The residue to look at first on this target is a lysine, the one in the short run glutamate-lysine-aspartate that follows a phenylalanine. It is a long, positively charged side chain with acidic neighbours on both sides, and the starting antibody crowds around it with both of its chains. The target is a type II bacterial toxin-antitoxin system ParE-like toxin domain-containing protein, and the binder is an antibody Fv. Everything below, structures and outcomes alike, comes from computational prediction; nothing here was measured in an assay.

Target: MRMFEIRSAKAVRKDLKKLSPEVLKNIKTVHFRNIRENPFQPDELGYAFKGMRSCHFSHKGTSYRIIYEIFEKDELIVIVMIGHREGFYEKLKRRLI

Starting binder: VH: EVQLQESGPSLVKPSQTLSLTCSVTGDYINGYVDNWIRKFPGNKLEYMGYINYYGISFYNPSLKSRISITRDTSKNQYYLQLNSVTTEDTATYYCARRPRSGYPGYWGQGTTLTVSS VL: DVLMTQTPLSLPVSLGDQASISCRSSQSLVNPNGNNSLEWYLQKPGQSPKLLIYKASNRASGVPDRFSGSGSGTDFTLKISRVEAEDLGVYYCFQSKVGPMTFGAGTKLELK

Predicted complex (target, then binder):
Amino acid sequence: MRMFEIRSAKAVRKDLKKLSPEVLKNIKTVHFRNIRENPFQPDELGYAFKGMRSCHFSHKGTSYRIIYEIFEKDELIVIVMIGHREGFYEKLKRRLI
Amino acid sequence: EVQLQESGPSLVKPSQTLSLTCSVTGDYINGYVDNWIRKFPGNKLEYMGYINYYGISFYNPSLKSRISITRDTSKNQYYLQLNSVTTEDTATYYCARRPRSGYPGYWGQGTTLTVSS
Amino acid sequence: DVLMTQTPLSLPVSLGDQASISCRSSQSLVNPNGNNSLEWYLQKPGQSPKLLIYKASNRASGVPDRFSGSGSGTDFTLKISRVEAEDLGVYYCFQSKVGPMTFGAGTKLELK
């Protein structure tokens, strides 16, 4: 059974640099794998972010979000943004403009 | 209303790189991806690839080692490069727009490019 | 890649005839919601392809009702109930489900 390929939008590199090495490792080894294996499991986001999905997790008391979009025809997932929960969707809105 | 227009040379020699520009005019359309499609002599159509809003490109595997699709959002243009062309790359080239989850709905008028010595 | 097989490749007609074009895909085009990612385009001489039918059976805006699409899964049909001169050109089926998206080889509708 073929799983989806994950790629990241260019701006995500800066998102990753803001994360601790421990959180980064957790994202790459656990959360990207979970997204690849079950990309449709999270519900789609609301109207302003239609077509996008959010993976949520906590690490040592801090809540994080991974936003991605599925290009189903090509079995491709694009990571759009990663960050802390606080102020996240306002930041996402600015990135999409 | 969105309009797309291809531009570039009409003749390229074998082994050279084909370079085409698609200029987009009219209102911006969120959620659309920008595609290249070509029609060979004999009427066969081939979907070549696209570039999405995030700047990530996807290519037909048959072209993957030779093709590059890029964009310049400040100029509202996107580009096709095809390396190491042969006479088999002679075709009419179309730029086109489709929704992320749909099919091409906006097409340029096409530009014919001949690969010949 | 999904192979799209159109038959016939050439379809000579007289004006007023019914025309029928078949498209068969090498894998199912059914989406989870039950619709089919199968389109039909017409390319008239000197023009870009224009959408006729989307999701197998829905006419695009401005397309006359003499055009109808049917089928599901791997077998699809485009019918023209009464061919008019403006209908001449090359018809393509197109699968929009699986990348790379692929066209059929085309069916040239032409006068006898």

Numbering simply runs along each chain as shown, so it won't match the usual antibody schemes. The lysine is K73, flanked by E72 and D74. In the starting model, heavy-chain S101 and light-chain S96 and G99 reached it with backbone H-bonds, while heavy-chain R98 and light-chain M101 packed against it. Next door, heavy-chain R100 formed a salt bridge with target E69, and heavy-chain Y54 H-bonded to E69 and packed over V78 and V80. Heavy-chain Y50 H-bonded to D74. Each step below was compared with the parent, meaning the best design so far, and a step that beat it became the new parent.

The first step was heavy-chain I56F, in CDR-H2. The old isoleucine packed on target R7 and V78. Binding strength for the I56F variant was predicted to be higher than for the parent, so it was carried forward. F56 kept R7 and V78 and also reached S8. A likely reason is that the larger aromatic side chain covers more of this mostly nonpolar spot.

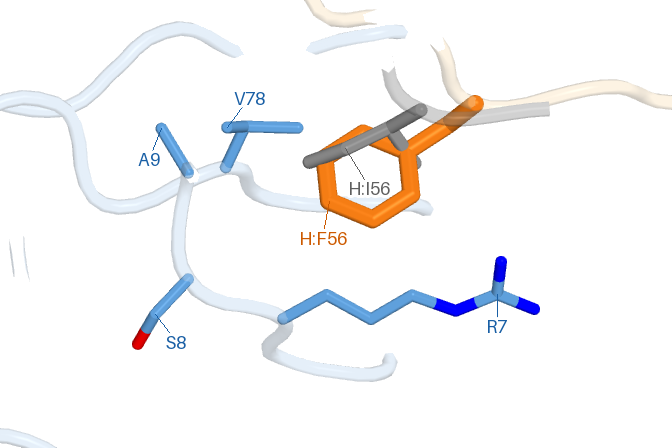
Heavy-chain I56F, with the old side chain in gray, the new one in orange and target residues R7, S8, A9 and V78 in blue. Each close-up shows one of several predicted models, with close polar atoms joined by dashes; only those that persist from model to model count as bonds in the text.

Next came light-chain G99W, in CDR-L3. G99 has no side chain to speak of, and its contribution was a backbone-to-backbone H-bond with target K73. The interface after G99W was predicted to be much less stable, and the parent stayed as it was. The model couldn't settle on a trustworthy placement for the tryptophan, so there are no new contacts to read. My guess is bulk: the largest side chain went in where there had been none, right beside K73.

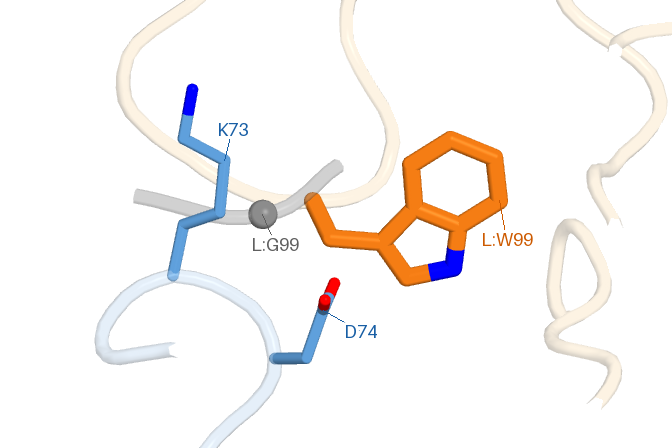
Light-chain G99W beside target residues K73 and D74.

Two positions earlier in the same loop, the next step was light-chain K97W. The parent's lysine made only marginal contact with target K73, and two positive charges have little to offer each other. Even so, the K97W mutation was predicted to weaken binding to the target severely, and it was dropped. Again the tryptophan had no reliable pose. Removing a positive charge near K73 ought to be harmless, so the size of the new side chain is the likelier problem, though the model doesn't show how.

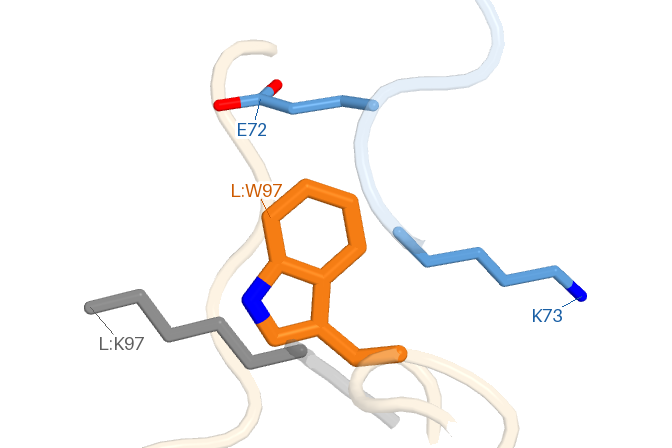
Light-chain K97W near target residues E72 and K73.

The following step, heavy-chain R98W, was in CDR-H3. R98 packed on target K73 but also put a second positive charge close to it. When R98W was introduced into the parent, predicted binding was left essentially unchanged, so the parent was kept. W98 hardly contacted K73, and nearby R100 lost its packing on E69 and F71 and its H-bond to the backbone of I70. Relief from the like-charge pairing may have offset those losses.

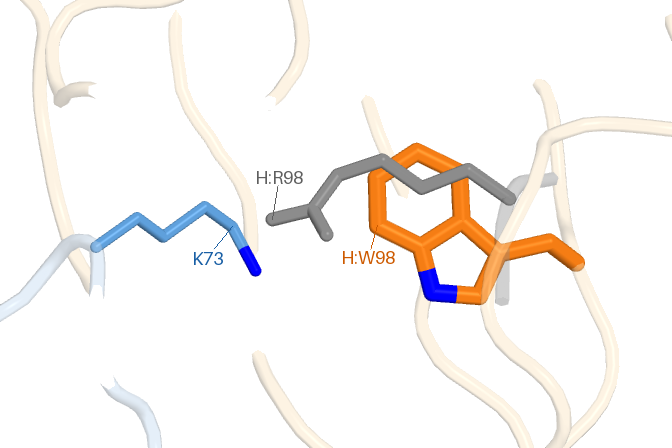
Heavy-chain R98W at target residue K73.

Then two mutations came together: heavy-chain R100N in CDR-H3 and light-chain M101Q in CDR-L3. In the parent, R100 packed on target E69 and F71, made a salt bridge with E69 and H-bonded to the backbone of I70, while M101 packed on K73. After the pair, the predicted affinity for the target was lower, and the parent stood. N100 still H-bonded to E69 and to the I70 backbone and still packed on F71, and Q101 still packed on K73. The clearest loss was the salt bridge, since asparagine carries no charge to pair with E69. That makes R100N the natural suspect, but this step alone can't separate the two mutations.

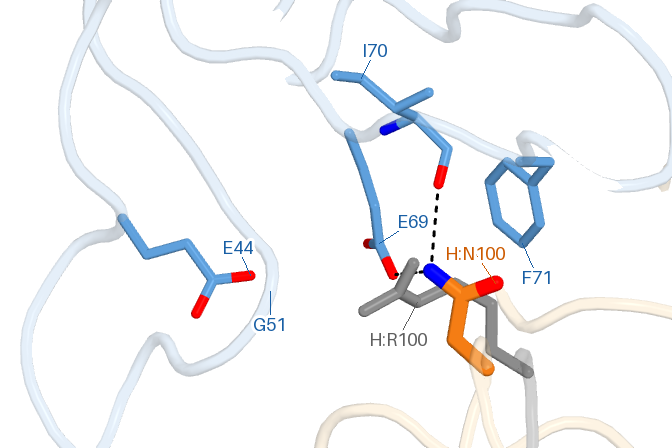
Heavy-chain R100N with target residues E44, G51, E69, I70 and F71.

Back in CDR-H2, the next step was heavy-chain F56R. The parent's F56 packed on target R7, S8 and V78. Binding to the target under F56R was predicted to be badly impaired, and the mutation was not kept. The model gave no dependable position for the arginine. The plausible explanation is charge: the change puts a positive side chain next to the target's own R7 and gives up the aromatic ring.

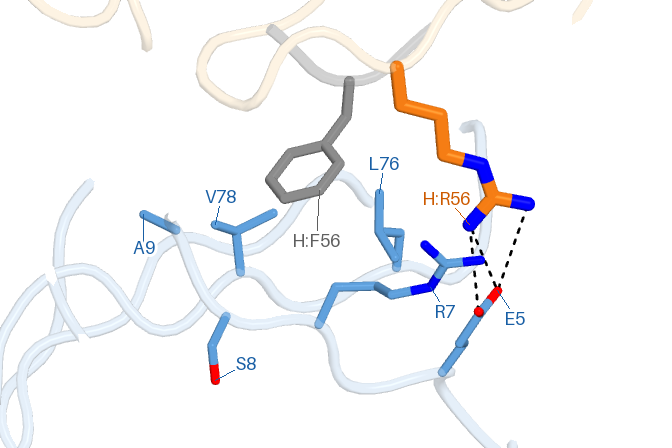
Heavy-chain F56R facing target residues E5, R7, S8, A9, L76 and V78.

Another pair followed, both in the light chain: P32S in CDR-L1 and G99S in CDR-L3. P32 had no lasting contact with the target, and G99 still had its backbone H-bond with K73. Predicted binding strength for the P32S and G99S variant was higher than for the parent, and both mutations were carried forward. S32 packed on target F40 and H-bonded to E72, while S99 H-bonded to D74. Elsewhere, heavy-chain Y50 picked up an H-bond to K73 and packed on it, and R100 swapped its H-bond to the I70 backbone for one to the K50 backbone. Two small hydroxyl side chains beside two acidic residues are a sensible match, but the credit has to be shared, because neither was tried alone.

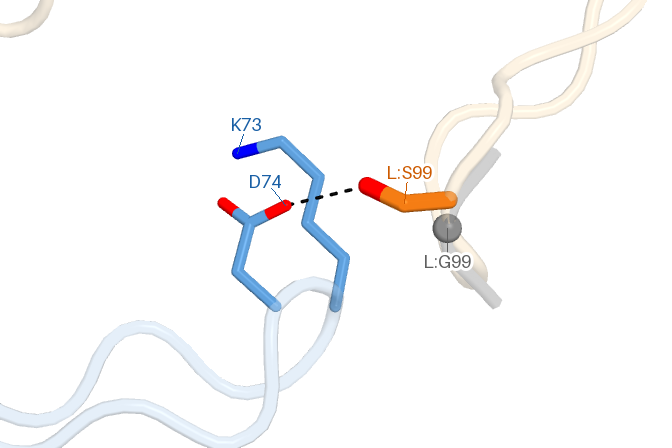
Light-chain G99S with target residues K73 and D74.

Position 56 came up again with heavy-chain F56H. In this parent, F56 packed on target R7 and V78. The interface after F56H was predicted to be far less stable, so phenylalanine stayed. Oddly, H56 was modelled touching the same two residues, and the only listed loss was R100's H-bond to the K50 backbone. Histidine is the more polar ring, which may suit this spot less, but the contacts alone don't account for so large a drop.

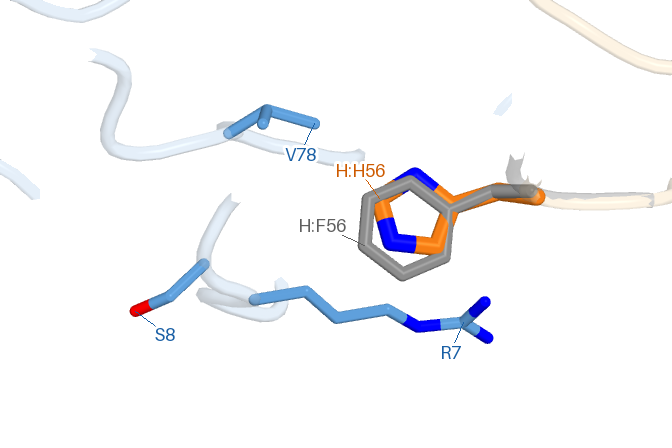
Heavy-chain F56H at target residues R7, S8 and V78.

The next step moved to CDR-H1 with heavy-chain G31L. G31 had no steady contact with the target. The G31L mutation was predicted to strengthen binding to the target, and it joined the parent. L31 packed on target L96, near the C-terminal end of the chain. Its neighbour N30 gained packing on I97, and R100 gained packing on M52. One nonpolar side chain meeting another is the simplest reading.

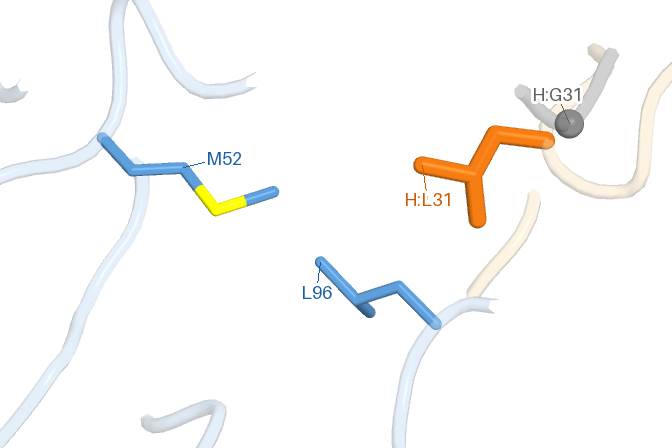
Heavy-chain G31L with target residues M52 and L96.

Then came heavy-chain S101Q, in CDR-H3. In the current parent, S101 no longer had a steady contact with the target. When S101Q was introduced, predicted binding was weakened, and the parent was retained. The glutamine did find a partner, an H-bond to the backbone of target I70, and R100 regained packing on E69. But N30 lost I97, L31 lost L96, Y50 lost its packing on K73, and R98 ended up close to K73 again, like charge against like. A new H-bond at one position seems to have been outweighed by what slipped elsewhere.

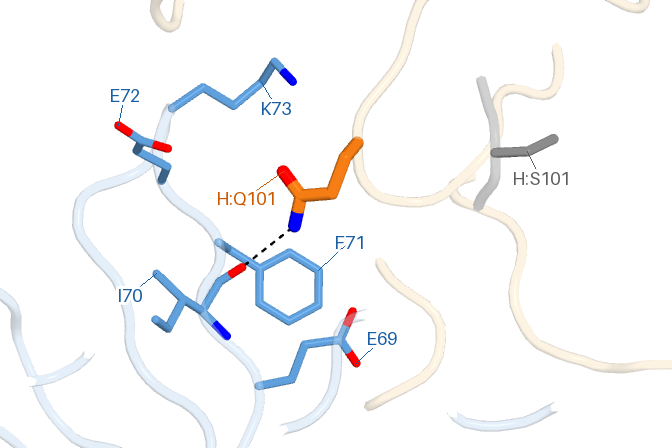
Heavy-chain S101Q, with the old binder laid onto the new pose, near target residues E69, I70, F71, E72 and K73.

Three mutations arrived together in the next step: heavy-chain I29L in CDR-H1, and light-chain K97A and V98T in CDR-L3. I29 had no steady contact with the target, and K97 and V98 only grazed K73. After the three mutations, the predicted affinity for the target was higher, and all three were carried forward. The contacts don't explain it: L29 still touched nothing steadily, and A97 and T98 grazed K73 much as before. Losing a positive charge beside K73 could have helped, but nothing here isolates K97A from the other two.

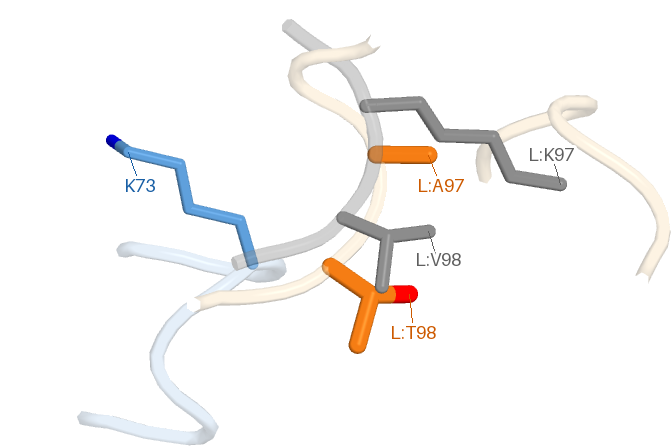
Light-chain K97A and V98T at target residue K73.

With that new parent, heavy-chain S101Q was tried a second time. S101 again had no steady contact with the target. Binding under S101Q was predicted to be preserved this time, neither better nor worse, so the serine stayed. Q101 now H-bonded to the backbone of target Y47 rather than I70, while R100 gained an H-bond to the A48 backbone and packing on F49. Those extra contacts brought no visible gain, and the model doesn't say why. The same mutation gave a different result in a different parent, which is worth remembering.

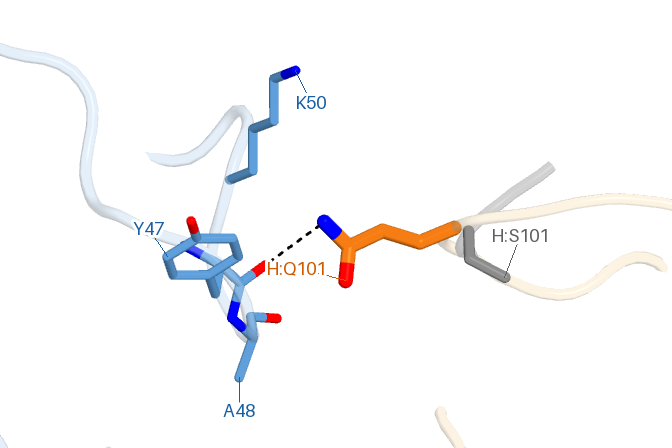
Heavy-chain S101Q near target residues Y47, A48 and K50.

The next step was light-chain M101Q, this time on its own. M101 packed on target K73. Predicted binding strength for M101Q was level with the parent, and the parent was kept. Q101 packed on K73 just as the methionine had, probably because both are flexible side chains of similar length. This also makes R100N the more likely cause of the earlier drop, although the parent had changed in between.

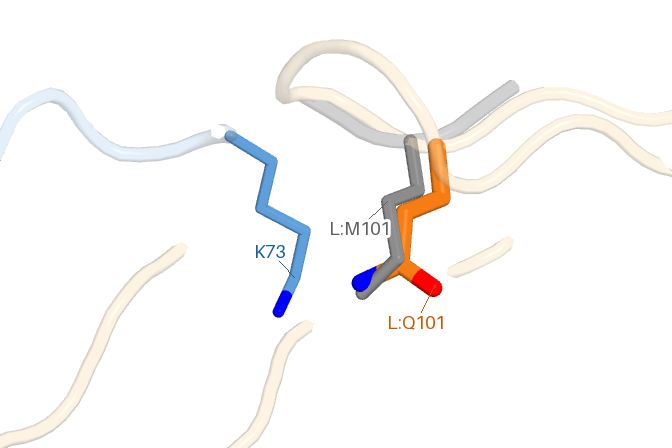
Light-chain M101Q at target residue K73.

Heavy-chain Y54F, in CDR-H2, followed. Y54 H-bonded to target E69 and packed on E69, F71, V78 and V80. The interface after Y54F was predicted to be about as stable as before, so there was no change of parent. F54 lost the H-bond, as it must without the hydroxyl, but kept all the packing and added A9. The aromatic ring appears to do most of the work here.

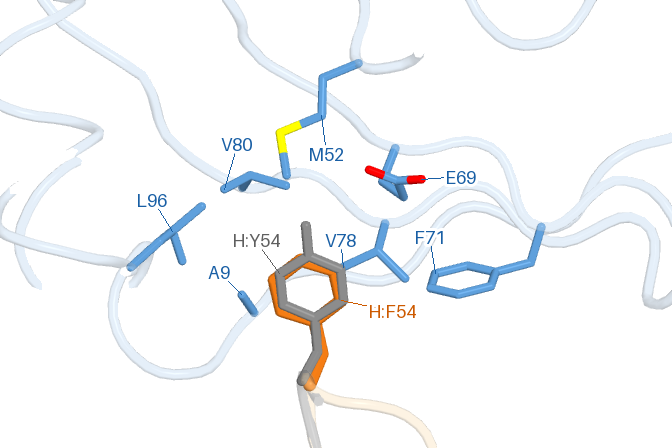
Heavy-chain Y54F with target residues A9, M52, E69, F71, V78, V80 and L96.

Then came heavy-chain N30T, in CDR-H1. N30 H-bonded to the backbone of target I97 and packed on it. The N30T mutation was predicted to leave binding to the target as it was, and the asparagine stayed. T30 H-bonded to the backbone of L96 instead. Both side chains are small and polar, and either seems able to H-bond to the end of the target chain.

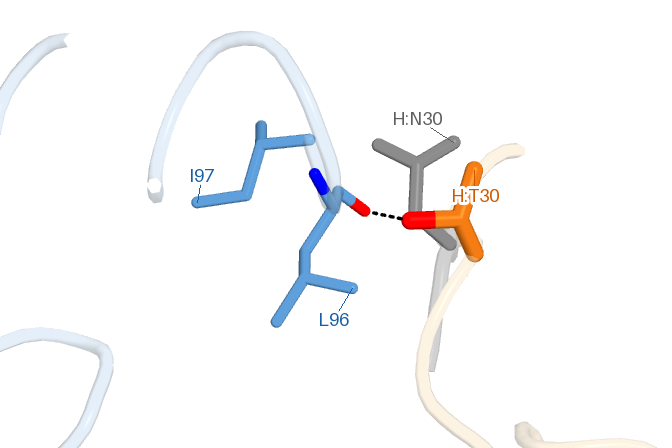
Heavy-chain N30T at target residues L96 and I97.

That was the end of the run, so the best design was the parent from the three-mutation step. It carries heavy-chain I29L, G31L and I56F, and light-chain P32S, K97A, V98T and G99S. It was predicted to bind far better than the starting design, with a confidently modelled interface. Whether it really binds is unknown.

Final binder: VH: EVQLQESGPSLVKPSQTLSLTCSVTGDYLNLYVDNWIRKFPGNKLEYMGYINYYGFSFYNPSLKSRISITRDTSKNQYYLQLNSVTTEDTATYYCARRPRSGYPGYWGQGTTLTVSS VL: DVLMTQTPLSLPVSLGDQASISCRSSQSLVNSNGNNSLEWYLQKPGQSPKLLIYKASNRASGVPDRFSGSGSGTDFTLKISRVEAEDLGVYYCFQSATSPMTFGAGTKLELK

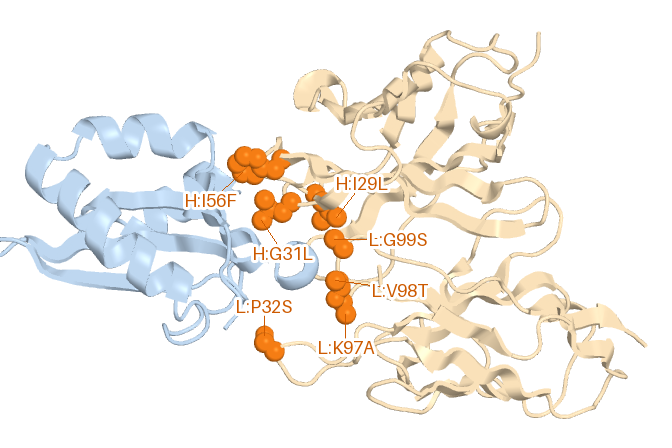
The whole final complex, with the target in pale blue, the binder in pale orange and the side chains that differ from the start as orange spheres.

So what does this target want, going by the predictions? Heavy-chain CDR-H2 carries much of the interface, and it favors aromatics. At position 56, facing R7 and V78, phenylalanine ranked above isoleucine and far above arginine or histidine, so keep it nonpolar and avoid positive charge. At 54, over E69, F71, V78 and V80, tyrosine and phenylalanine came out even, so the ring seems to matter more than the hydroxyl. Y50, Y53 and F58 also contact the target in the final model, but they were never varied.

At heavy-chain 100, keep the arginine for its salt bridge with E69. Asparagine there came with a predicted loss, and M101Q, its companion in that step, looked neutral when tested alone later. At heavy-chain 98 the arginine can go without predicted cost, but tryptophan gained nothing. Leave serine at 101, since glutamine never helped.

Around K73, the light chain wants small side chains at 97 and 99. Tryptophan was strongly disfavored at both, while serine at 99 and alanine at 97 arrived in steps that improved the prediction, each with company. Serine at light-chain 32, close to E72 and F40, shares its credit with the serine at 99. Light-chain 101 accepts methionine or glutamine. Near the target's C-terminal end, a small polar residue suits heavy-chain 30, and leucine was favored over glycine at 31, although its packing on L96 isn't among the main contacts of the final model. Above all, avoid forcing bulk in beside K73 or placing positive charge by R7.